Client: My 78-residue minibinder covers a patch of helices and neighbouring loops on an NAD(P)H-dependent FMN reductase from Umboniibacter.

The target is MKILAFGASSSSTSINQQFACFTASAIADSFTAVSLKDFDCPLYSADEEAANGIPENALQFLGLINEADLLIISFAEHNGSYTAAYKNLFDWMSRHQQKVFSEKRVVLLATSPGPGGAQNVLKQAEASMPFFGASVLASFSLPSFYTSFSAEAFKLVTDEHFQRFDVFTTSVIEQL

The starting binder is MSEEERRKEELKKRWSEAKKEQLKVSGELQERIRELKREAKENGGVPSEKLEEVERLRKRLYEIWDEISRLYMELYMQ

Predicted starting complex, target first:
Amino acid sequence: MKILAFGASSSSTSINQQFACFTASAIADSFTAVSLKDFDCPLYSADEEAANGIPENALQFLGLINEADLLIISFAEHNGSYTAAYKNLFDWMSRHQQKVFSEKRVVLLATSPGPGGAQNVLKQAEASMPFFGASVLASFSLPSFYTSFSAEAFKLVTDEHFQRFDVFTTSVIEQL
Amino acid sequence: MSEEERRKEELKKRWSEAKKEQLKVSGELQERIRELKREAKENGGVPSEKLEEVERLRKRLYEIWDEISRLYMELYMQ
């Protein structure tokens, strides 16, 4: 099974990248992790597409998606929605393949420093993924990342989130 | 097979064994919790022995997850 994990974040210190990798490590003994920073694309516009075509970085990222059996994506929330970096990459990929996530199983995550846990972007992603061909296996929001997760120990550190996460990963594994 | 490759294979085997145990203990814990909720609703209380069993399973589950984290860090983080 080929698993692709990434944070849908523009930050160099992405907590969503960390949470996506942590969740992938909890589900399988191997996975591929990528960072949106390695797939920078010019801002999408019809003029840019007409002048220069679809960026190679967008085609390469879509290739990784198409090769995967399972996607594990953790969404950062900017102003109640996707980050600009994710939306831009997605829009470019959709110019080549409208069903960006065609026939992919997806696990959707979100985390934030605050108590909201990026729930708005997570709900947006859950609602839209089927329109782009994905089958959503489960979703999980981790509030208050810096007090809920230890990067040093690579683990969840509060009983509440630990228990919820254990139930969540068990459910995902049962569907694989 | 090199020494580093043998070490990684052993760590992956231990991760797989820990994951199997985690799933077994998680399933057992969830079943005991369902039984506790049913008994509390029907009888207005729960025997202390059953509460202690649930707490033992939670402690064991935490230990297994801690081992999984240590194995992952050893495999992929230096």
């Amino acid at each position: 099974m080929k698993i692709l994990a990434f944070g849908a974040s523009s930050s160099s210190t992405s907590i969503n990248q960390q949470f996506a990798c942590f969740t992938a490590s909890a589900i399988a003994d191997s996975f591929t992790a990528v960072s949106l920073k390695d797939f920078d694309c010019p801002l999408y516009s019809a003029d840019e597409e007409a002048a220069n075509g679809i960026p190679e970085n967008a085609l390469q990222f879509l290739g990784l998606i198409n090769e995967a059996d399972l996607l594990i994506i953790s969404f950062a929330e900017h102003n109640g929605s996707y980050t600009a970096a994710y939306k831009n990459l997605f829009d470019w990929m959709s110019r080549h393949q409208q069903k960006v996530f065609s026939e992919k199983r997806v696990v959707l995550l979100a985390t934030s420093p605050g108590p909201g846990g990026a729930q708005n972007v997570l709900k947006q992603a859950e609602a839209s993924m089927p329109f782009f061909g994905a089958s959503v296996l489960a979703s999980f929001s981790l509030p208050s990342f810096y007090t809920s997760f230890s990067a040093e120990a690579f683990k969840l550190v509060t009983d509440e989130h630990f228990q919820r996460f254990d139930v969540f990963t068990t459910s995902v594994i049962e569907q694989l | 097979m090199s020494e580093e490759e043998r070490r990684k294979e052993e760590l992956k085997k231990r991760w797989s064994e820990a994951k199997k145990e985690q799933l077994k203990v998680s399933g057992e814990l969830q079943e005991r919790i369902r039984e506790l909720k049913r008994e509390a609703k029907e009888n207005g209380g729960v025997p202390s022995e059953k509460l202690e069993e649930v707490e033992r399973l939670r402690k064991r589950l935490y230990e297994i997850w801690d081992e999984i984290s240590r194995l992952y860090m050893e495999l992929y983080m230096q």

What does that surface offer?

Consultant: It mixes aromatic residues, including Phe154 and Phe162, with charged ones such as Asp29, Lys155 and Asp166. Two binder helices lie across it. All structures and outcomes here are computed by a prediction model, and real binding may differ.

Client: Does the K19L mutant hold on to the target more tightly?

Consultant: Seemingly not; its predicted grip loosens. The binder's Lys19 hydrogen-bonds to the backbone of target Ala26. With leucine, the binder settles elsewhere, and Leu19 meets target Phe39, Gln60 and Leu64. That bond may help position the starting design, so Lys19 stays.

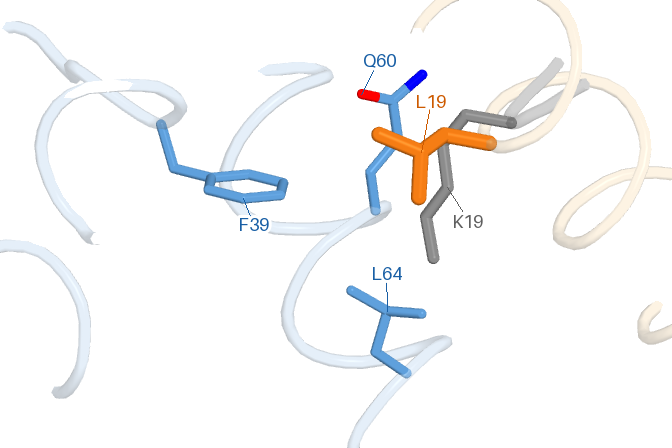
K19L with target Phe39, Gln60 and Leu64, the old binder laid onto the new pose (old side chain gray, new orange, target blue). Dashes in these pictures mark polar contacts in a single prediction; the text counts only contacts that most of the models share.

Client: Do L61H and Y72V together hurt or help?

Consultant: They are predicted to hurt badly. The binder's Leu61 rests against target Phe162 and Asp166, and its Tyr72 against target Ser25, Phe31 and Phe154. The mutant has no reliable placement. Both changes plausibly weaken nonpolar packing, but their effects cannot be separated.

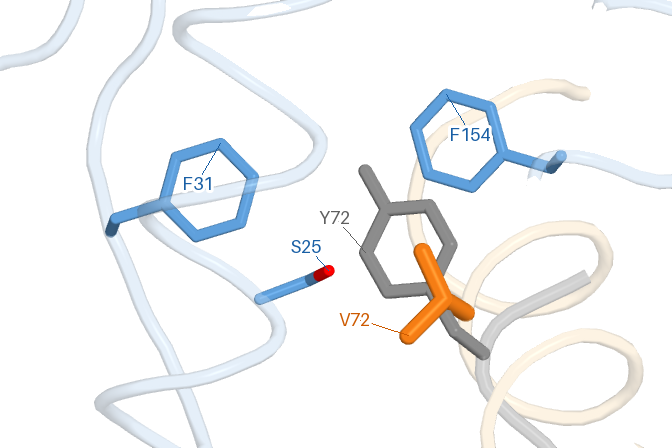
Y72V with target Ser25, Phe31 and Phe154.

Client: Is S26Q a gain or a loss, in your view?

Consultant: A large predicted loss. The binder's Ser26 hydrogen-bonds to target Asp166 and Thr170, whereas the mutant cannot be placed with confidence. Glutamine may be too long for a gap that a small hydroxyl suits.

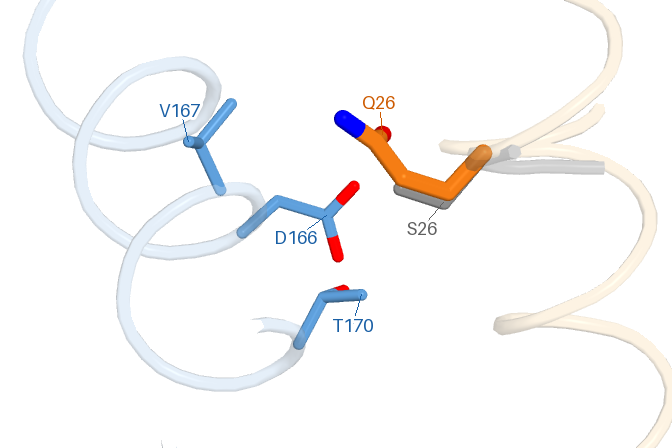
S26Q with target Asp166, Val167 and Thr170.

Client: Would Y62R with W65Y leave binding unaffected?

Consultant: No, predicted binding rises. The binder's Tyr62 hydrogen-bonds to target Lys155; Arg62 instead bonds to the target's Leu156 backbone and forms a salt bridge with Asp159, still lying against Phe162. Binder Tyr65 gives up tryptophan's contact with target Ala26, keeps those with Phe162, Phe165 and Asp166, and adds a hydrogen bond to Thr169. Either change could be responsible, and both go into the best design so far.

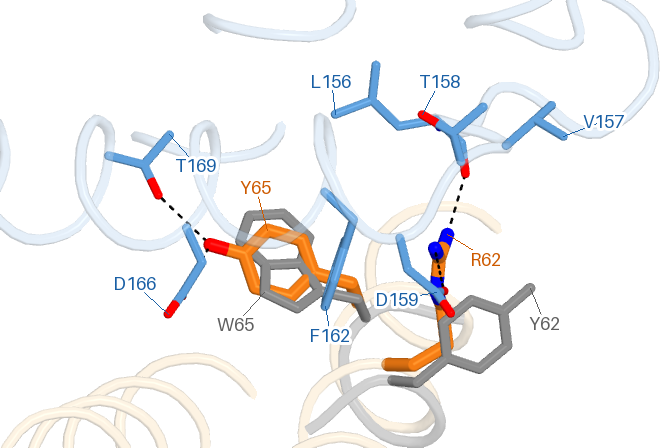
W65Y and Y62R with target Leu156, Asp159, Phe162, Asp166 and Thr169.

Client: Would ordering L61F give me a better binder?

Consultant: No, a far worse one is expected. Leucine's fit against target Phe162 and Asp166 gives way to an uncertain binding position. A rigid ring may sit awkwardly there, though no contacts are available to confirm it.

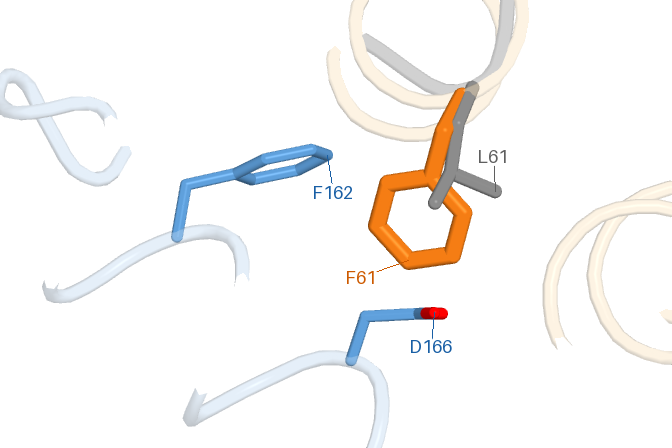
L61F laid onto the earlier design's pose, with target Phe162 and Asp166.

Client: Is Q22R worse than the best design so far?

Consultant: No, it is predicted to bind better. The binder's Gln22 hydrogen-bonds to target Asp166 and Thr170. Arg22 forms a salt bridge with Asp166 and bonds to both Thr169 and Thr170, so a long, positive hydrogen-bond donor seems to suit this acidic, polar spot. Nearby, binder Ser16 gains a bond to target Asp29, while binder Trp15 leaves target Ile27 and Ala28. Arg22 is carried forward.

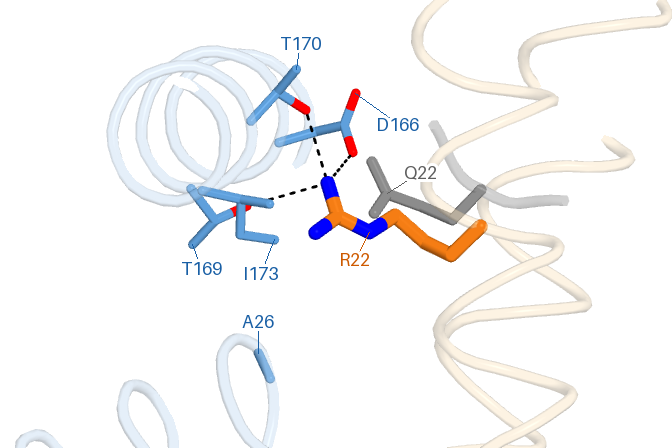
Q22R with target Ala26, Asp166, Thr169, Thr170 and Ile173.

Client: Does K12R with L61Y tighten the hold?

Consultant: Seemingly not; the predicted hold weakens sharply, with no trustworthy pose. The binder's Lys12 only grazes target Asp29, whereas its Leu61 sits against target Phe162 and Asp166. Given L61F, I suspect the tyrosine, but this pair does not isolate it.

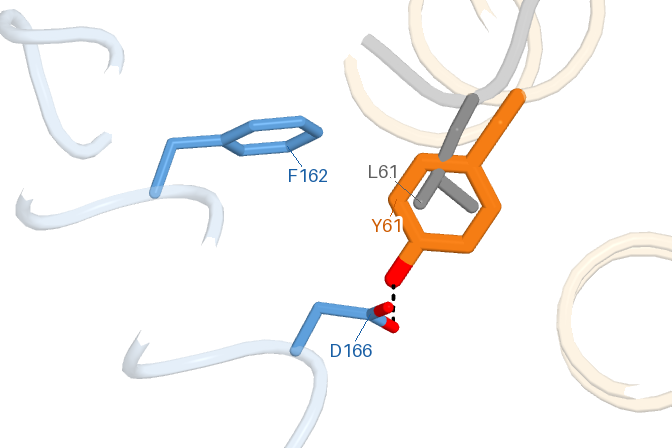
L61Y with target Phe162 and Asp166.

Client: Does D66N with S69T help or hurt?

Consultant: It hurts greatly in the prediction. The binder's Asp66 forms a salt bridge with target Lys155, which neutral Asn66 hardly reaches. Binder Ser69 hydrogen-bonds to the target's Phe154 backbone, whereas Thr69 only presses against Phe22 and Phe154. Two polar links to one loop disappear, and either could matter.

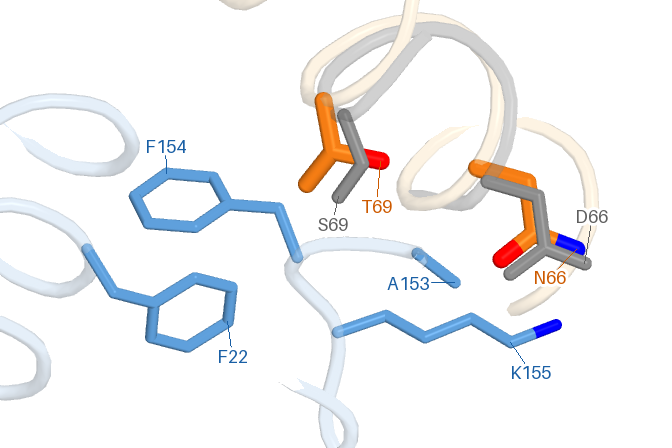
S69T and D66N with target Phe22, Ala153, Phe154 and Lys155.

Client: Do you see L61E with S69D as a gain or a loss?

Consultant: A heavy predicted loss, with no dependable placement. Glutamate replaces the binder leucine beside target Phe162 and Asp166, where like charges could repel. Aspartate replaces the serine bonded to the target's Phe154 backbone and, when charged, cannot donate a hydrogen bond. Both are plausible causes.

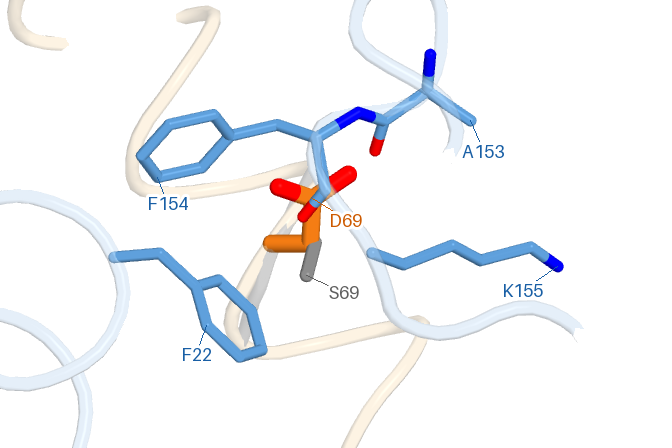
S69D laid onto the earlier design's pose, with target Phe22, Ala153, Phe154 and Lys155.

Client: Is it true that K19Q makes no difference?

Consultant: No, predicted binding drops. By now the binder's Lys19 bonds to the backbone of target Ser25 and Ala28 and forms a salt bridge with Asp29. Gln19 makes just a backbone bond to target Ala26, and binder Ser16 loses its bond to Asp29. Glutamine apparently offers too little in return.

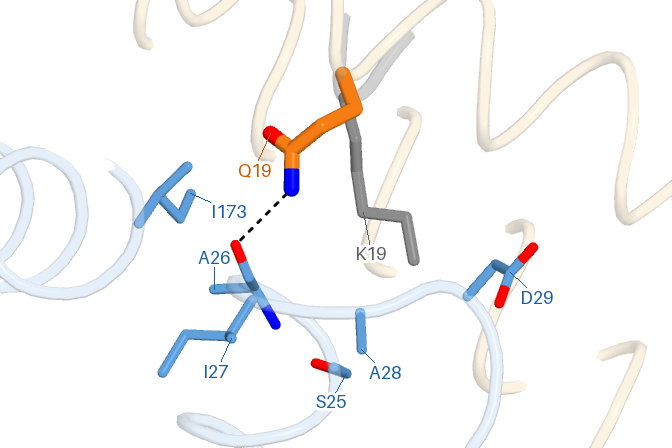
K19Q with target Ser25 through Asp29 and Ile173.

Client: Would Q30V be a better binder to order?

Consultant: No, it is expected to be worse. The binder's Gln30 only brushes target Asp166 and Val167, and Val30 makes no lasting contact. Binder Ser26 also loses its bond to target Thr170. These small shifts explain little, though valine's poor fit to helices may contribute.

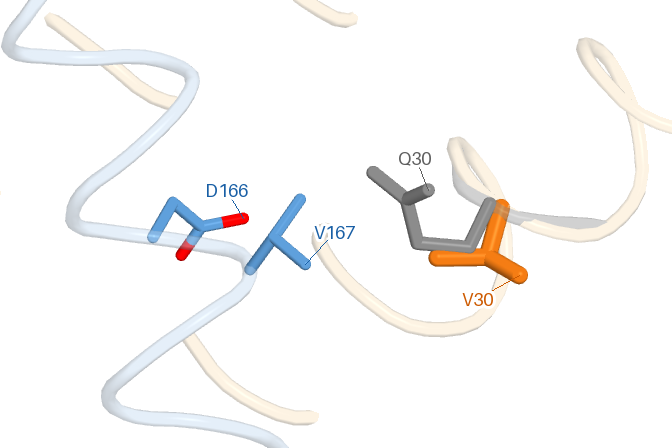
Q30V with target Asp166 and Val167.

Client: Is the binder worse after L61W?

Consultant: Yes, it is predicted to bind worse. Trp61 keeps leucine's contacts, adds target Gln163 and hydrogen-bonds to Asp166. However, binder Arg22 and Ser26 lose bonds to target Thr169 and Thr170, respectively, so the ring may nudge its neighbours aside. Tryptophan retains a pose where the smaller phenylalanine does not, so size cannot be the whole explanation.

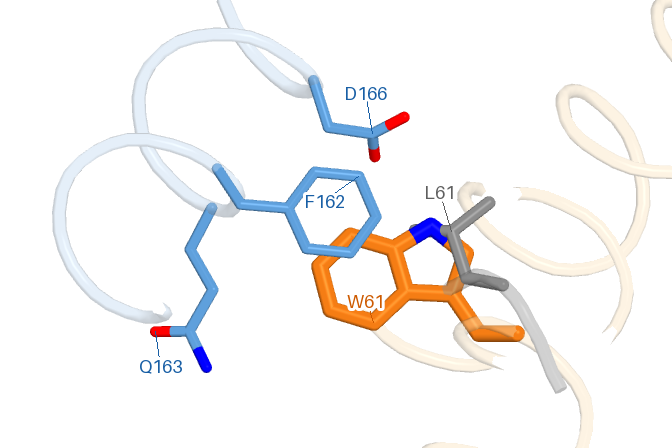
L61W with target Phe162, Gln163 and Asp166.

Client: Does L61V grip more tightly?

Consultant: Seemingly not; its predicted grip stays similar. Val61 still touches target Phe162 but no longer Asp166, and binder Ser26 loses its bond to target Thr170. A compact aliphatic side chain against Phe162 appears sufficient. Leu61 stays.

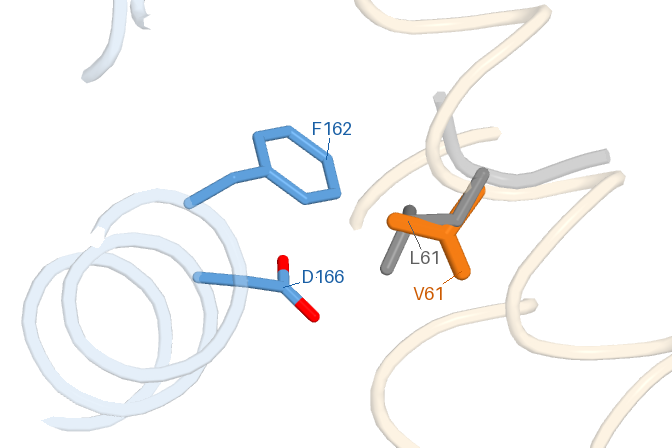
L61V with target Phe162 and Asp166.

Client: Does R62S with S69A hurt or help?

Consultant: It is predicted to hurt. Binder Ser62 still touches target Phe162 but lacks arginine's links to Asp159 and the Leu156 backbone. Binder Ala69 rests on target Phe154 without serine's hydrogen bond. Packing alone seems a poor substitute, though neither change can be blamed individually.

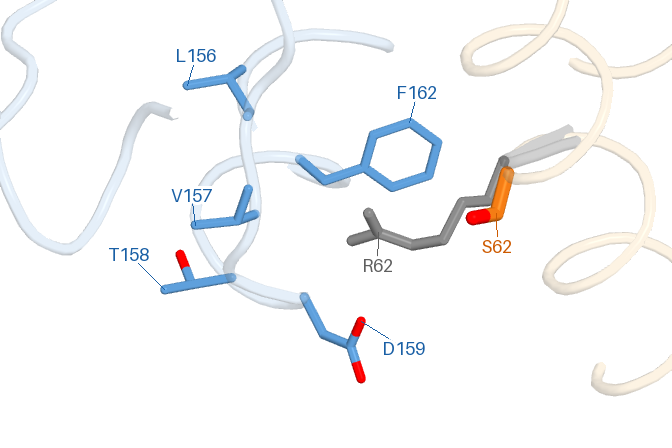
R62S with target Leu156, Val157, Thr158, Asp159 and Phe162.

Client: Is Y72M a gain or a loss?

Consultant: A large predicted loss. Binder Met72 touches the same target residues as tyrosine, Ser25, Phe31 and Phe154, so those contacts do not explain it. Binder Ser16 and Lys19 lose contacts with target Asp29 and Ala26, respectively. Perhaps a flat ring braces against the two phenylalanines better than a flexible chain.

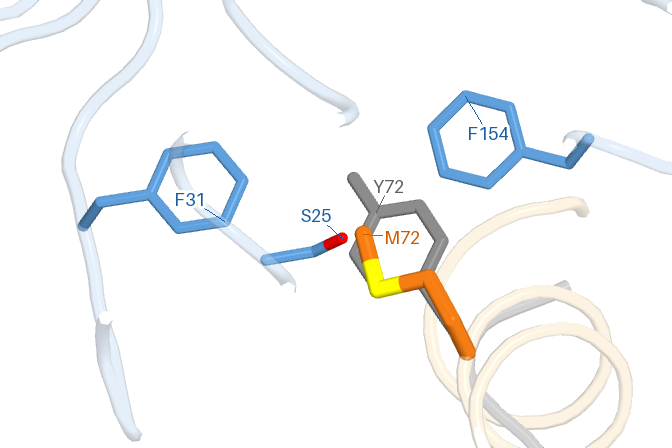
Y72M with target Ser25, Phe31 and Phe154.

Client: Would K19L, made on the best design so far, leave binding unaffected?

Consultant: No, predicted binding rises. Binder Leu19 trades lysine's backbone bonds and salt bridge for packing along target Ala26, Ile27, Ala28 and Asp29, while binder Trp15 gains a bond to the target's Ser25 backbone and contact with Phe31. The same change displaces the starting design. Arg22, Arg62 and Tyr65 may now anchor the binder well enough for leucine to pay off, and it is kept.

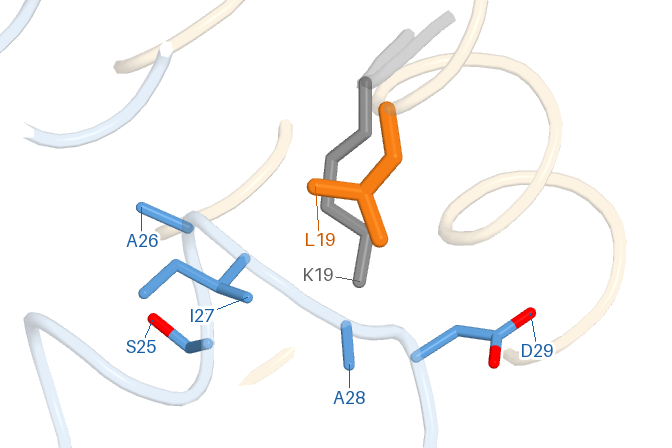
K19L with target Ser25, Ala26, Ile27, Ala28 and Asp29.

Client: Which design comes out best overall?

Consultant: The one carrying K19L, Q22R, Y62R and W65Y. It has a confidently modelled interface and is predicted to bind far better than the start.

Its sequence is MSEEERRKEELKKRWSEALKERLKVSGELQERIRELKREAKENGGVPSEKLEEVERLRKRLREIYDEISRLYMELYMQ

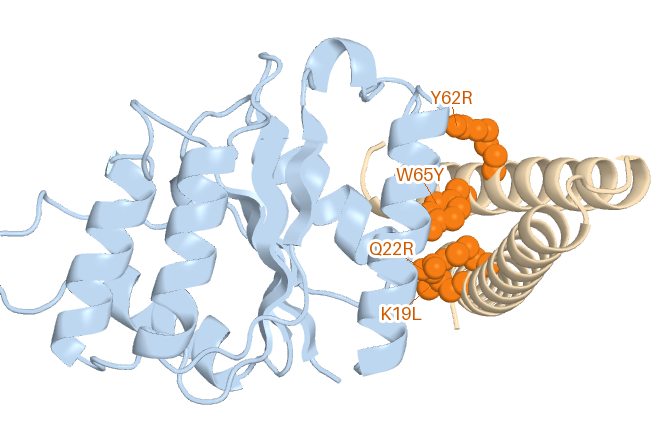
The final complex, with the target pale blue, the binder pale orange and side chains differing from the start as orange spheres.

Client: What does this target want from a binder?

Consultant: The predictions favor hydrogen-bond donors around target Asp166, Thr169 and Thr170: arginine at binder position 22, a small serine at 26 and tyrosine at 65. Along the target's stretch from Phe154 to Asp159, they favor binder Arg62, Asp66 and Ser69, although these, like Tyr65, are only ever changed in pairs.

For packing, they favor leucine or valine at binder position 61 against target Phe162, and tyrosine at 72 against target Phe31 and Phe154. Leucine at binder position 19 is favored only once the other improvements are present.

They disfavor aromatic rings at 61, glutamine at 19 or 26, valine at 30, methionine at 72, and paired changes that strip polar links from the target's Phe154 loop.